The target is isopentenyl-diphosphate Delta-isomerase, a bacterial enzyme that interconverts the two five-carbon building blocks of isoprenoids. The site centres on a loop of aromatic residues, prolines and lysines, flanked by neighbouring loops and strands.

Target sequence: MEEWDIYDKYRIKKGKVVTRGDTLNADEFHLVIHVAIINSNNQLLIQQRQPFKKGWPNLWDITVGGTAQAGETSQQAAERELFEELGYAFDFTTIRPHFTINFQRGFDDYYILKAEVDLTKLTLQETEVQNVKWAYKDEIVTLIQSKQFIPYHFSVIDMIFDMKDQLGIFSS

The starting minibinder has 66 residues: GRTLEEYEEEAKEVLQEVMEEYLGDDIDNYDVDYYTLSSNGRLYLIAEAYKDGKFVLAVAVEIELQ

Here is the predicted structure of the unmutated complex.
């Protein structure tokens, strides 16, 4: 049974834990993470969701994402999701999110990793992920436009590629 | 067996649940289109939600083959 810590609008834990599917009050938020892996050829590792997924079935998505479980830090959630969905181990203890987006139900931390991943050695979680591939930014834009990718704002995709080299708002 | 309309009703309920969880919004604010999809020997009814002509969300409901 998946449990989530509840945060207030200032991202302070309220000490309340809920089960996934519980109705959240208007002042209650949870923590989501996304990990984007970019290789030296400036390609993002993208995953294709299973056709039986409840939301956005069969669509392409960024590398991994999910909700932090009760008791997890953002970094622990990122590490767990990456390993669970793709079988890829990476130590997040020294990393902070490159950016965070507020959404209606919480906070969405984005981690950007530069790594060469051998896709043939991944172990895909059969209940979540049907396929993976490397994609250029323009390929992802095309997939969004043809309803084959979760319809992120293009600016989110741009930020992932632009910010891969350092934290902050400067280009170098 | 269940009718196509019964599957569409189920898909609409699933769409409302997912929409509430991820968007915090009401299905009545969206246009919904339905179509079938075959994958790995299984058949699904897909419900796609649009707002102002833009694709936002899709859900799938399995259609039982007899």
């Amino acid at each position: 049974m998946e449990e989530w810590d509840i945060y207030d609008k200032y991202r302070i834990k309220k000490g309340k834990v809920v089960t996934r599917g519980d109705t959240l009050n208007a002042d209650e938020f949870h923590l989501v993470i996304h990990v984007a892996i970019i290789n030296s050829n400036n390609q993002l590792l993208i995953q294709q969701r299973q056709p039986f997924k409840k939301g956005w079935p069969n669509l392409w998505d960024i590398t991994v994402g999910g909700t932090a479980q009760a008791g997890e830090t953002s970094q622990q959630a990122a590490e767990r999701e990456l390993f669970e969905e793709l079988g890829y181990a990476f130590d997040f203890t020294t990393i902070r999110p490159h950016f965070t987006i507020n959404f209606q139900r919480g906070f969405d931390d984005y981690y950007i990793l530069k790594a060469e991943v051998d896709l043939t050695k991944l172990t895909l979680q059969e209940t979540e992920v049907q396929n993976v591939k490397w994609a250029y930014k323009d390929e992802i834009v095309t997939l969004i436009q043809s309803k084959q990718f979760i319809p992120y704002h293009f600016s989110v995709i741009d930020m992932i590629f632009d910010m891969k080299d350092q934290l902050g708002i400067f280009s170098s | 067996g269940r009718t196509l309309e019964e599957y569409e009703e189920e898909a609409k309920e699933v769409l409302q649940e997912v929409m509430e969880e991820y968007l915090g919004d009401d299905i009545d604010n969206y246009d919904v289109d339905y179509y079938t999809l075959s994958s790995n020997g299984r058949l699904y009814l897909i419900a796609e939600a649009y707002k102002d002509g833009k694709f936002v969300l899709a859900v799938a409901v399995e259609i039982e083959l007899q």

Its helix and third strand meet the target loop running from P51 to P57. Binder V14, E17 and V18 surround the target's K54, while the backbone of binder V56 and A58 hydrogen-bonds to the target's W56. All structures and binding effects here are computed, and only experiments could confirm them. Each mutant is made from the working design, the best so far, and compared with it.

Is Y22F/F55M predicted to improve on the starting design? No, it is a large step backward, with no reliable placement on the target. In the binder's helix, Y22 hydrogen-bonds to target R20 and leans on W56, and phenylalanine lacks the hydroxyl. On the third strand, F55 lies against target W56, L59, K147 and P151, a patch that flexible methionine may fill less well than a ring.

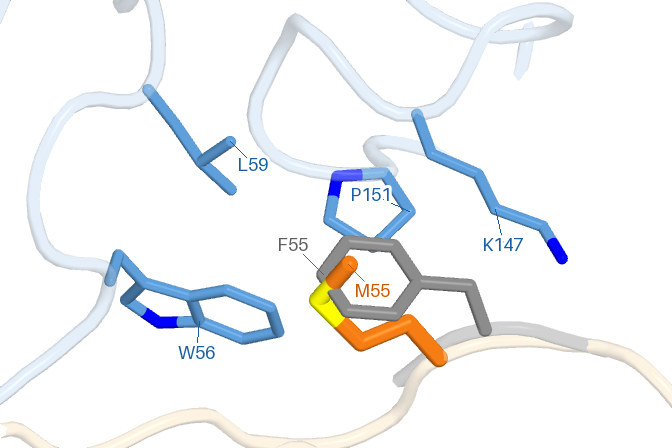
F55M beside target W56, L59, K147 and P151, with the old side chain gray, the new one orange and target residues blue. These views use one predicted model apiece and draw its polar contacts as dashes; the discussion ignores those that don't recur across predictions.

Does V14F/Y44L raise predicted binding? It doesn't; it lowers it sharply, and the complex becomes uncertain. Binder V14 rests against target K54, where a phenyl ring may be too bulky. Y44, on the binder's second strand, meets target F52, and leucine gives up that aromatic pairing. Either edit could be responsible.

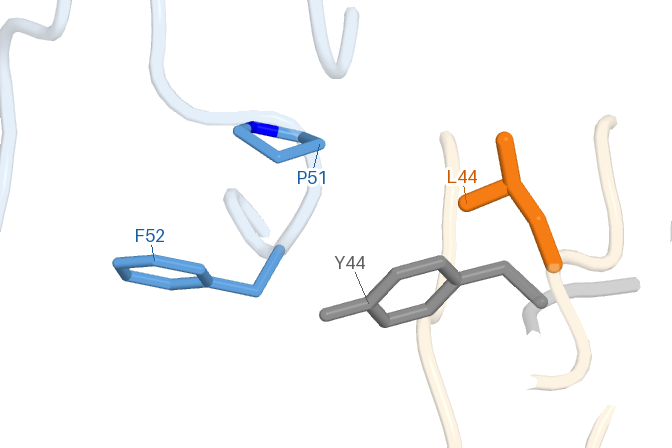
Y44L laid onto the earlier pose, near target P51 and F52.

What's the likely effect of Y50K/A58L? Likely a large loss in binding, with no dependable pose. Binder Y50 lies along target K147 and hydrogen-bonds to it, so the edit puts one positive charge beside another. Binder A58 pairs backbone to backbone with target W56, a close approach that leucine could obstruct.

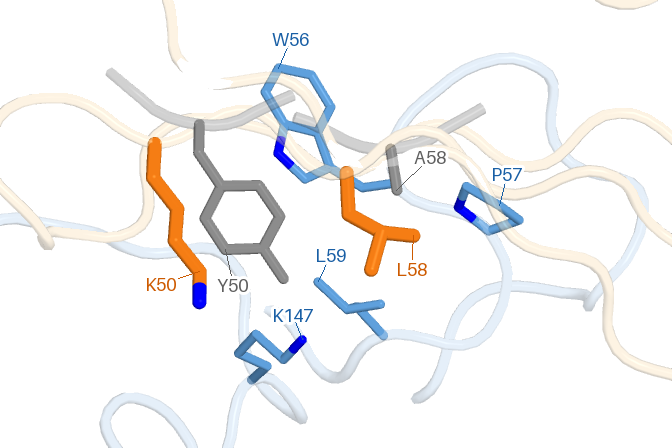
A58L and Y50K laid onto the earlier pose, with target W56, P57, L59 and K147.

Does L23F/S39H leave the target bound more firmly in the model? Yes, more firmly. Binder L23, in the helix, only grazes target Q104, whereas F23 reaches target W56, plausibly a good partner for another ring. H39, on the first strand, keeps the serine's contact with target P51. Binder V18 also gains contact with W56, and the backbone of binder E21 hydrogen-bonds to target H30, though Y22 loses its bond to target R20. Both edits enter the working design, sharing the credit.

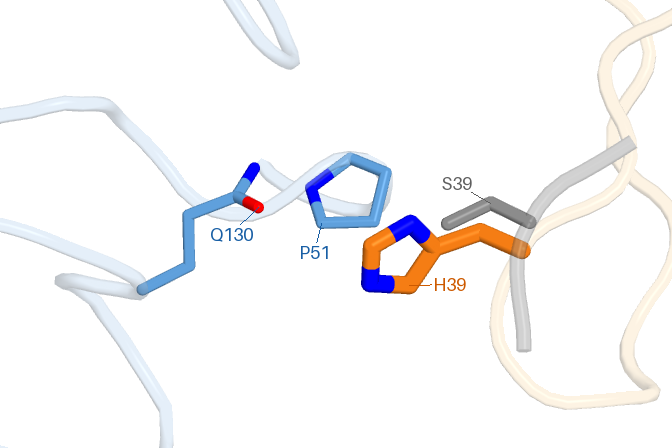
S39H with target P51 and Q130.

Is E21A/A60E a predicted improvement on this new working design? No, it is far worse, and no convincing complex emerges. Alanine removes binder E21's salt bridge with target R20 and the length to reach W4. At the end of the third strand, glutamate replaces the small A60 against target P57, probably an awkward place for a charge.

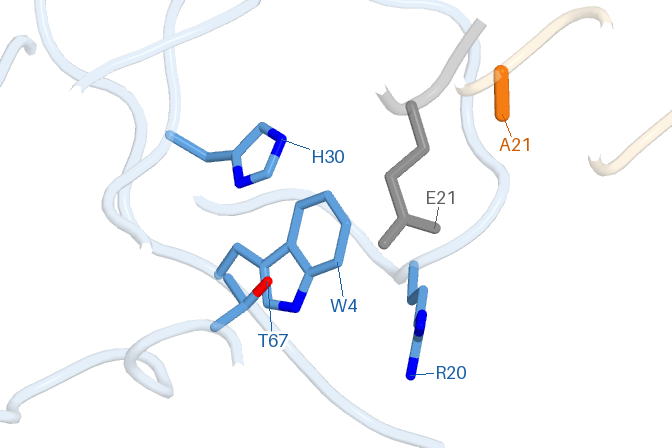
E21A laid onto the earlier pose, with target W4, R20, H30 and T67.

Does F23N/Y44F raise computed binding? It doesn't; it lowers it. Binder N23 leaves target W56 and merely brushes Q104 and R105, while F44 still meets target F52 as the tyrosine did. Binder F55 also parts from W56, and A58 from target P57. Losing the ring at position 23 looks the likelier cause, although the edits are not separated.

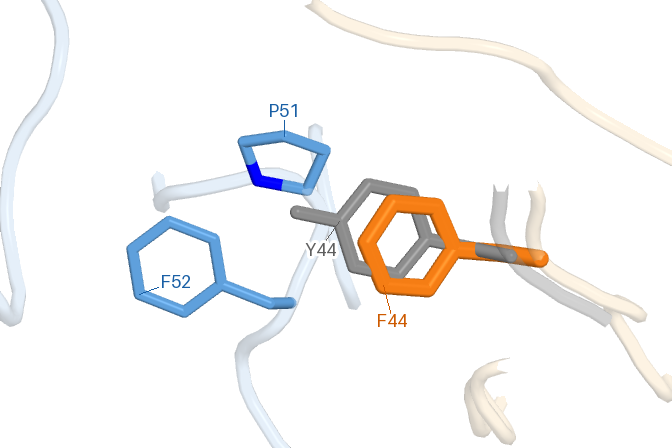
Y44F with target P51 and F52.

What should we expect from E21I/V59L? Likely a steep loss in binding, with the binder's position left in doubt. Isoleucine offers hydrocarbon to target W4 but cannot pair with the charge of R20. Binder V59, on the third strand, touches target K54. Leucine is longer and less inclined to form strands, so even this modest swap may disturb the fit.

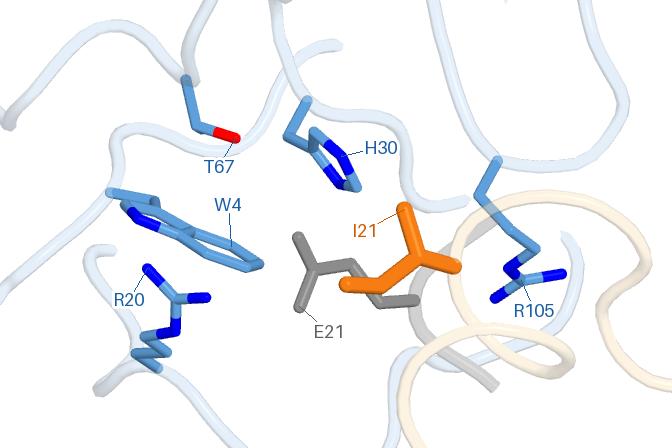
E21I among target W4, R20, H30, T67 and R105.

Is the target predicted to be held more firmly with F55V/A58F? No, much less firmly, and the model settles on no trustworthy pose. Valine is probably too short to cover the patch around target L59 and P151. Meanwhile, binder position 58 takes a large ring where alanine sits close to target W56 and P57, which could force the backbones apart.

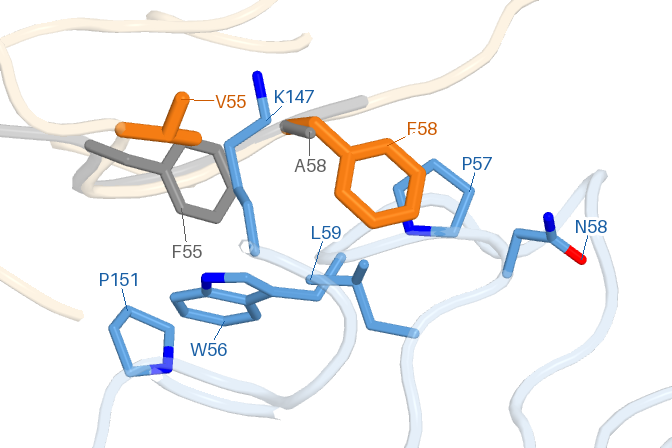
A58F and F55V laid onto the earlier pose, with target W56, P57, N58, L59, K147 and P151.

Does E20N/E21L come out ahead in the prediction? No, it falls far behind. Binder E20 touches target T23 and hydrogen-bonds to the backbone of L24, but asparagine hardly reaches either. L21 contacts target W4 and H30, yet the salt bridge to R20 is gone. Binder V18, F23 and F55 all come away from target W56, while I46 picks up P57. Hydrophobic contact at position 21 seems a poor substitute for charge.

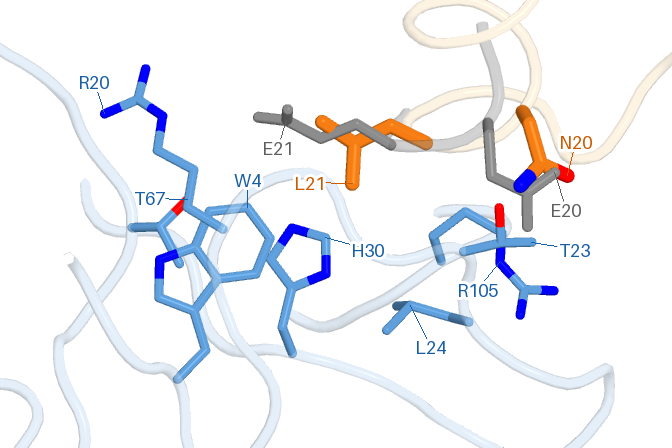
E21L and E20N with target W4, R20, T23, L24 and H30.

Does E17D/V59F strengthen modelled binding? It doesn't; it weakens it greatly, leaving no credible pose. Both binder positions address target K54. Aspartate keeps E17's charge but may be too short to keep its salt bridge, and phenylalanine may crowd the lysine where valine fits.

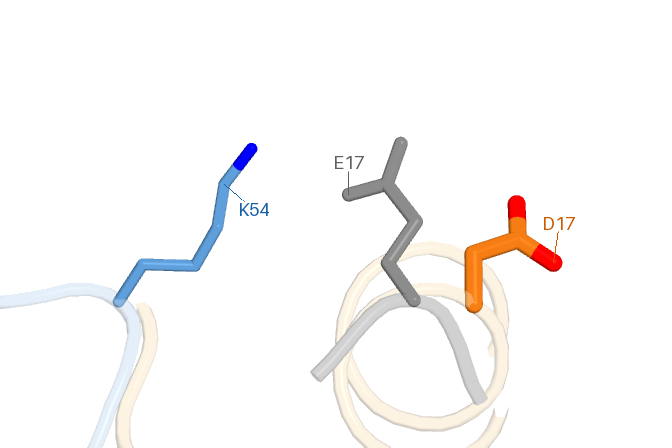
E17D laid onto the earlier pose, beside target K54.

What is Y44F/V59Q likely to do? Likely cause a large loss in binding, again without a reliable complex. Binder F44 kept its contact with target F52 in an earlier, though weaker, mutant, so suspicion leans toward Q59. Glutamine replaces a compact, branched side chain against target K54 with a long polar one.

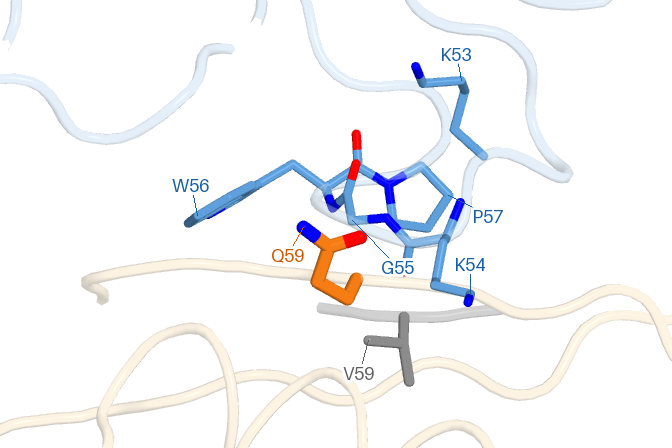
V59Q laid onto the earlier pose, along target K53, K54, G55, W56 and P57.

Does L37Y/F55M give a firmer predicted grip? No, a far weaker one. On the binder's first strand, L37 only skims target P51 and N58, while Y37 presses against N58 and hydrogen-bonds to it. But M55 scarcely reaches target L59, K147 and P151. Binder E48 loses its salt bridge to K147, V18 its contact with target W56, and E21 its backbone bond to H30. The new hydrogen bond apparently cannot offset these losses.

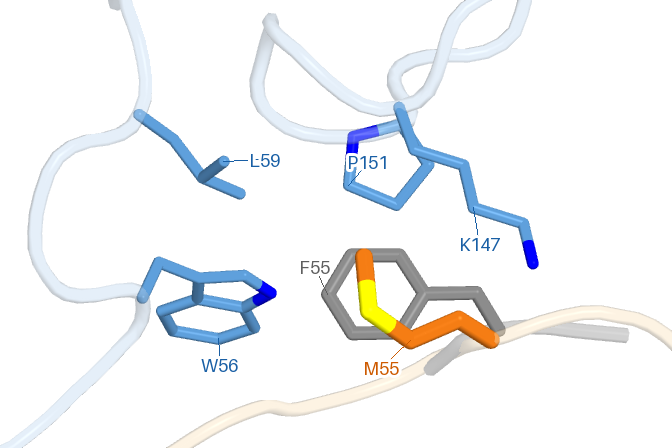
F55M with target W56, L59, K147 and P151.

Is E21S/V59F predicted to beat the working design? No, it is a major setback, with no well-defined pose. Serine is polar, but too short and uncharged to replace binder E21 against target R20. Phenylalanine again adds bulk beside target K54. Both positions have fared badly before, so the blame cannot be divided.

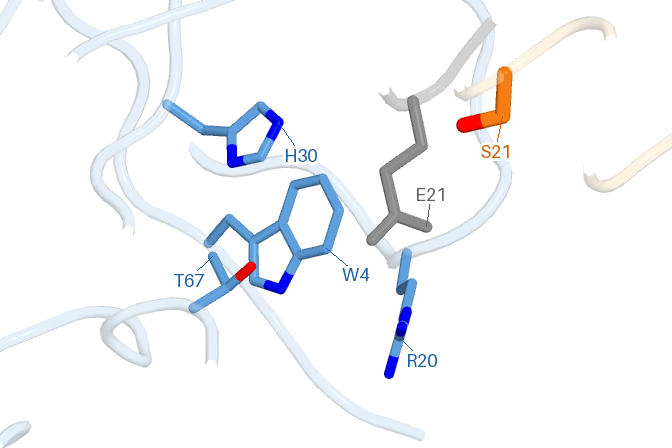
E21S laid onto the earlier pose, with target W4, R20, H30 and T67.

Does Y35K/A60S raise predicted binding? It does. Binder S60 keeps alanine's contact with target P57 and adds a hydrogen bond to the backbone of P51. Where glutamate was long and charged, serine may be just small enough to fit. Binder H39 now hydrogen-bonds to target Q130, although V18 and F55 leave W56 and E21 loses its bond to H30. Position 35, on the first strand, has no lasting target contact before or after, so contacts cannot explain any part it plays. Both edits join the working design.

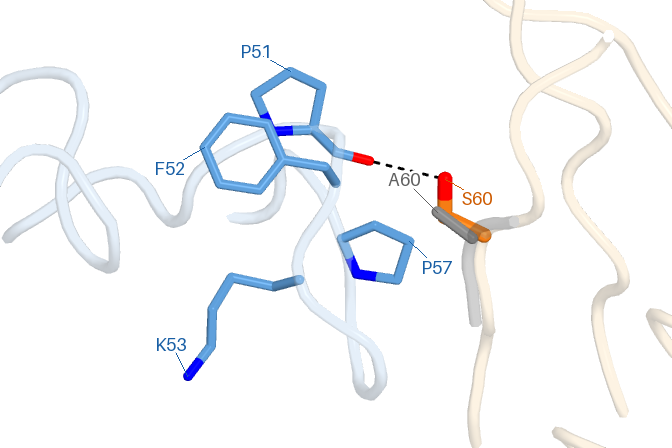
A60S with target P51, F52, K53 and P57.

What's the likely effect of E20D/Y44T? Likely a large loss in binding, and the binder shifts on the target. Binder E20 is by now only at the fringe of the site, but Y44 covers target P51 and F52, and neither replacement makes steady contact. Binder V18, L37 and H39 also lose their hold on target K54, N58 and Q130, respectively. This suggests that the ring at position 44 helps seat the binder.

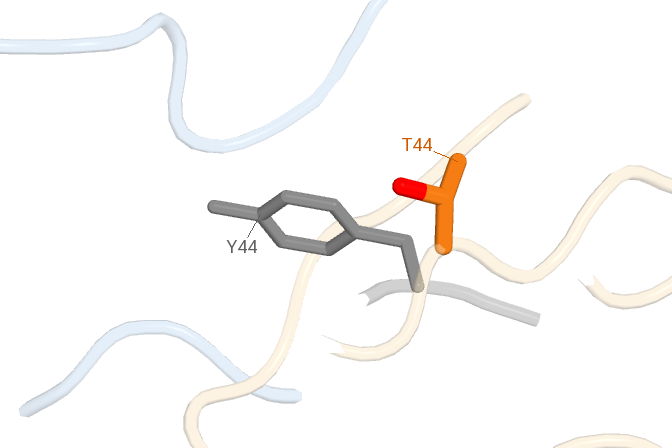
Y44T with the old binder laid onto the new pose, and no target residue close enough to draw.

Does Y22L/L37S leave the target more firmly bound in the model? No, much less firmly. Binder Y22 rests on target W56, whereas leucine only glances off F103 and R105. L37 now lies against target P51 and N58, and serine keeps neither. Binder F23 also leaves W56, and H39 loses its bond to target Q130, hinting that these side chains support their neighbours.

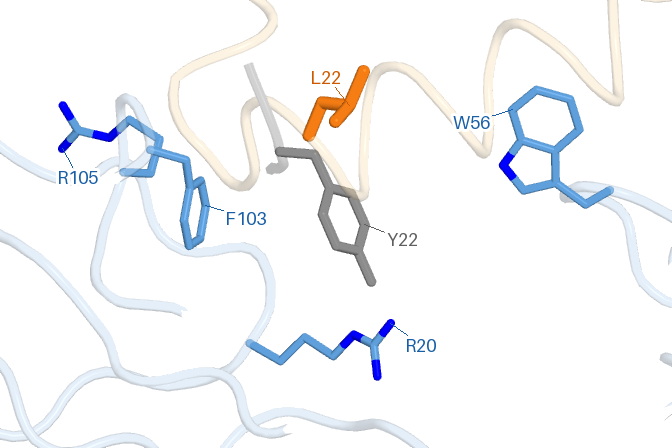
Y22L with target R20, W56, F103 and R105.

Is V18E/H39S a predicted improvement? No, a large step backward. Glutamate might seem a natural partner for target K54, but binder E18 hardly touches it, suggesting that valine's contact with the lysine's hydrocarbon stem matters more. S39 keeps target P51 but loses Q130. Binder I46, F55 and S60 gain contacts along the target loop, but E21's salt bridge with R20 goes, as do the contacts of F23 and V56 with target W56.

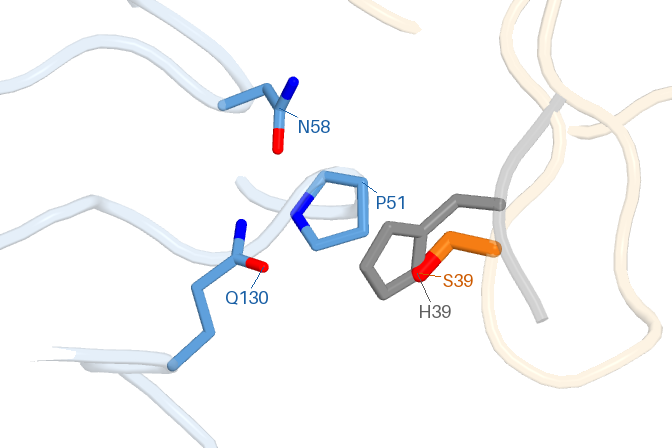
H39S with target P51, N58 and Q130.

The best design overall carries L23F/Y35K/S39H/A60S. It is predicted to bind far better than the start, with a confidently modelled interface.

Final sequence: GRTLEEYEEEAKEVLQEVMEEYFGDDIDNYDVDYKTLSHNGRLYLIAEAYKDGKFVLAVSVEIELQ

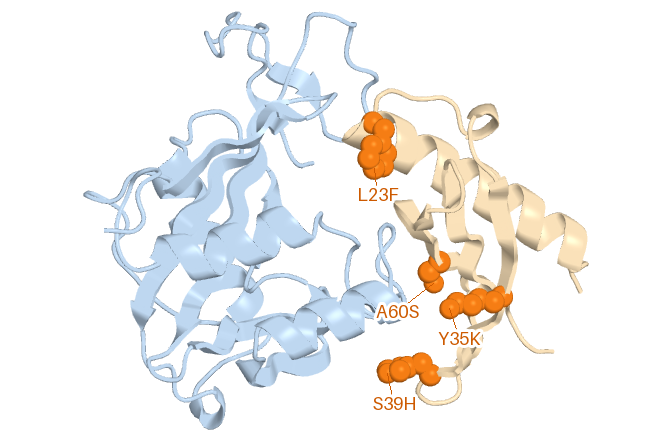
The final complex, with the target pale blue, the binder pale orange and the side chains that differ from the start as orange spheres.

The predictions favor a binder that grips the target's P51 to P57 loop from several sides, though paired edits make each residue's role an inference. Target W56 wants aromatic binder residues at 22 and 23, with L57 alongside and backbone hydrogen bonds from 56 and 58. Target K54 suits compact valines at binder 14, 18 and 59, with glutamate at 17 to meet its charge. Around target P51, the favored binder residues are leucine at 37, histidine at 39 reaching Q130, tyrosine at 44 covering F52, and a small serine at 60.

At the edges, the models favor binder E21 against target R20, F55 on the patch formed by target L59, K147 and P151, and binder E48 and Y50 beside K147. They disfavor extra bulk at binder 58 and 59, removing the charge at 21, placing a positive charge near target K147, and trading interface rings for non-aromatic side chains.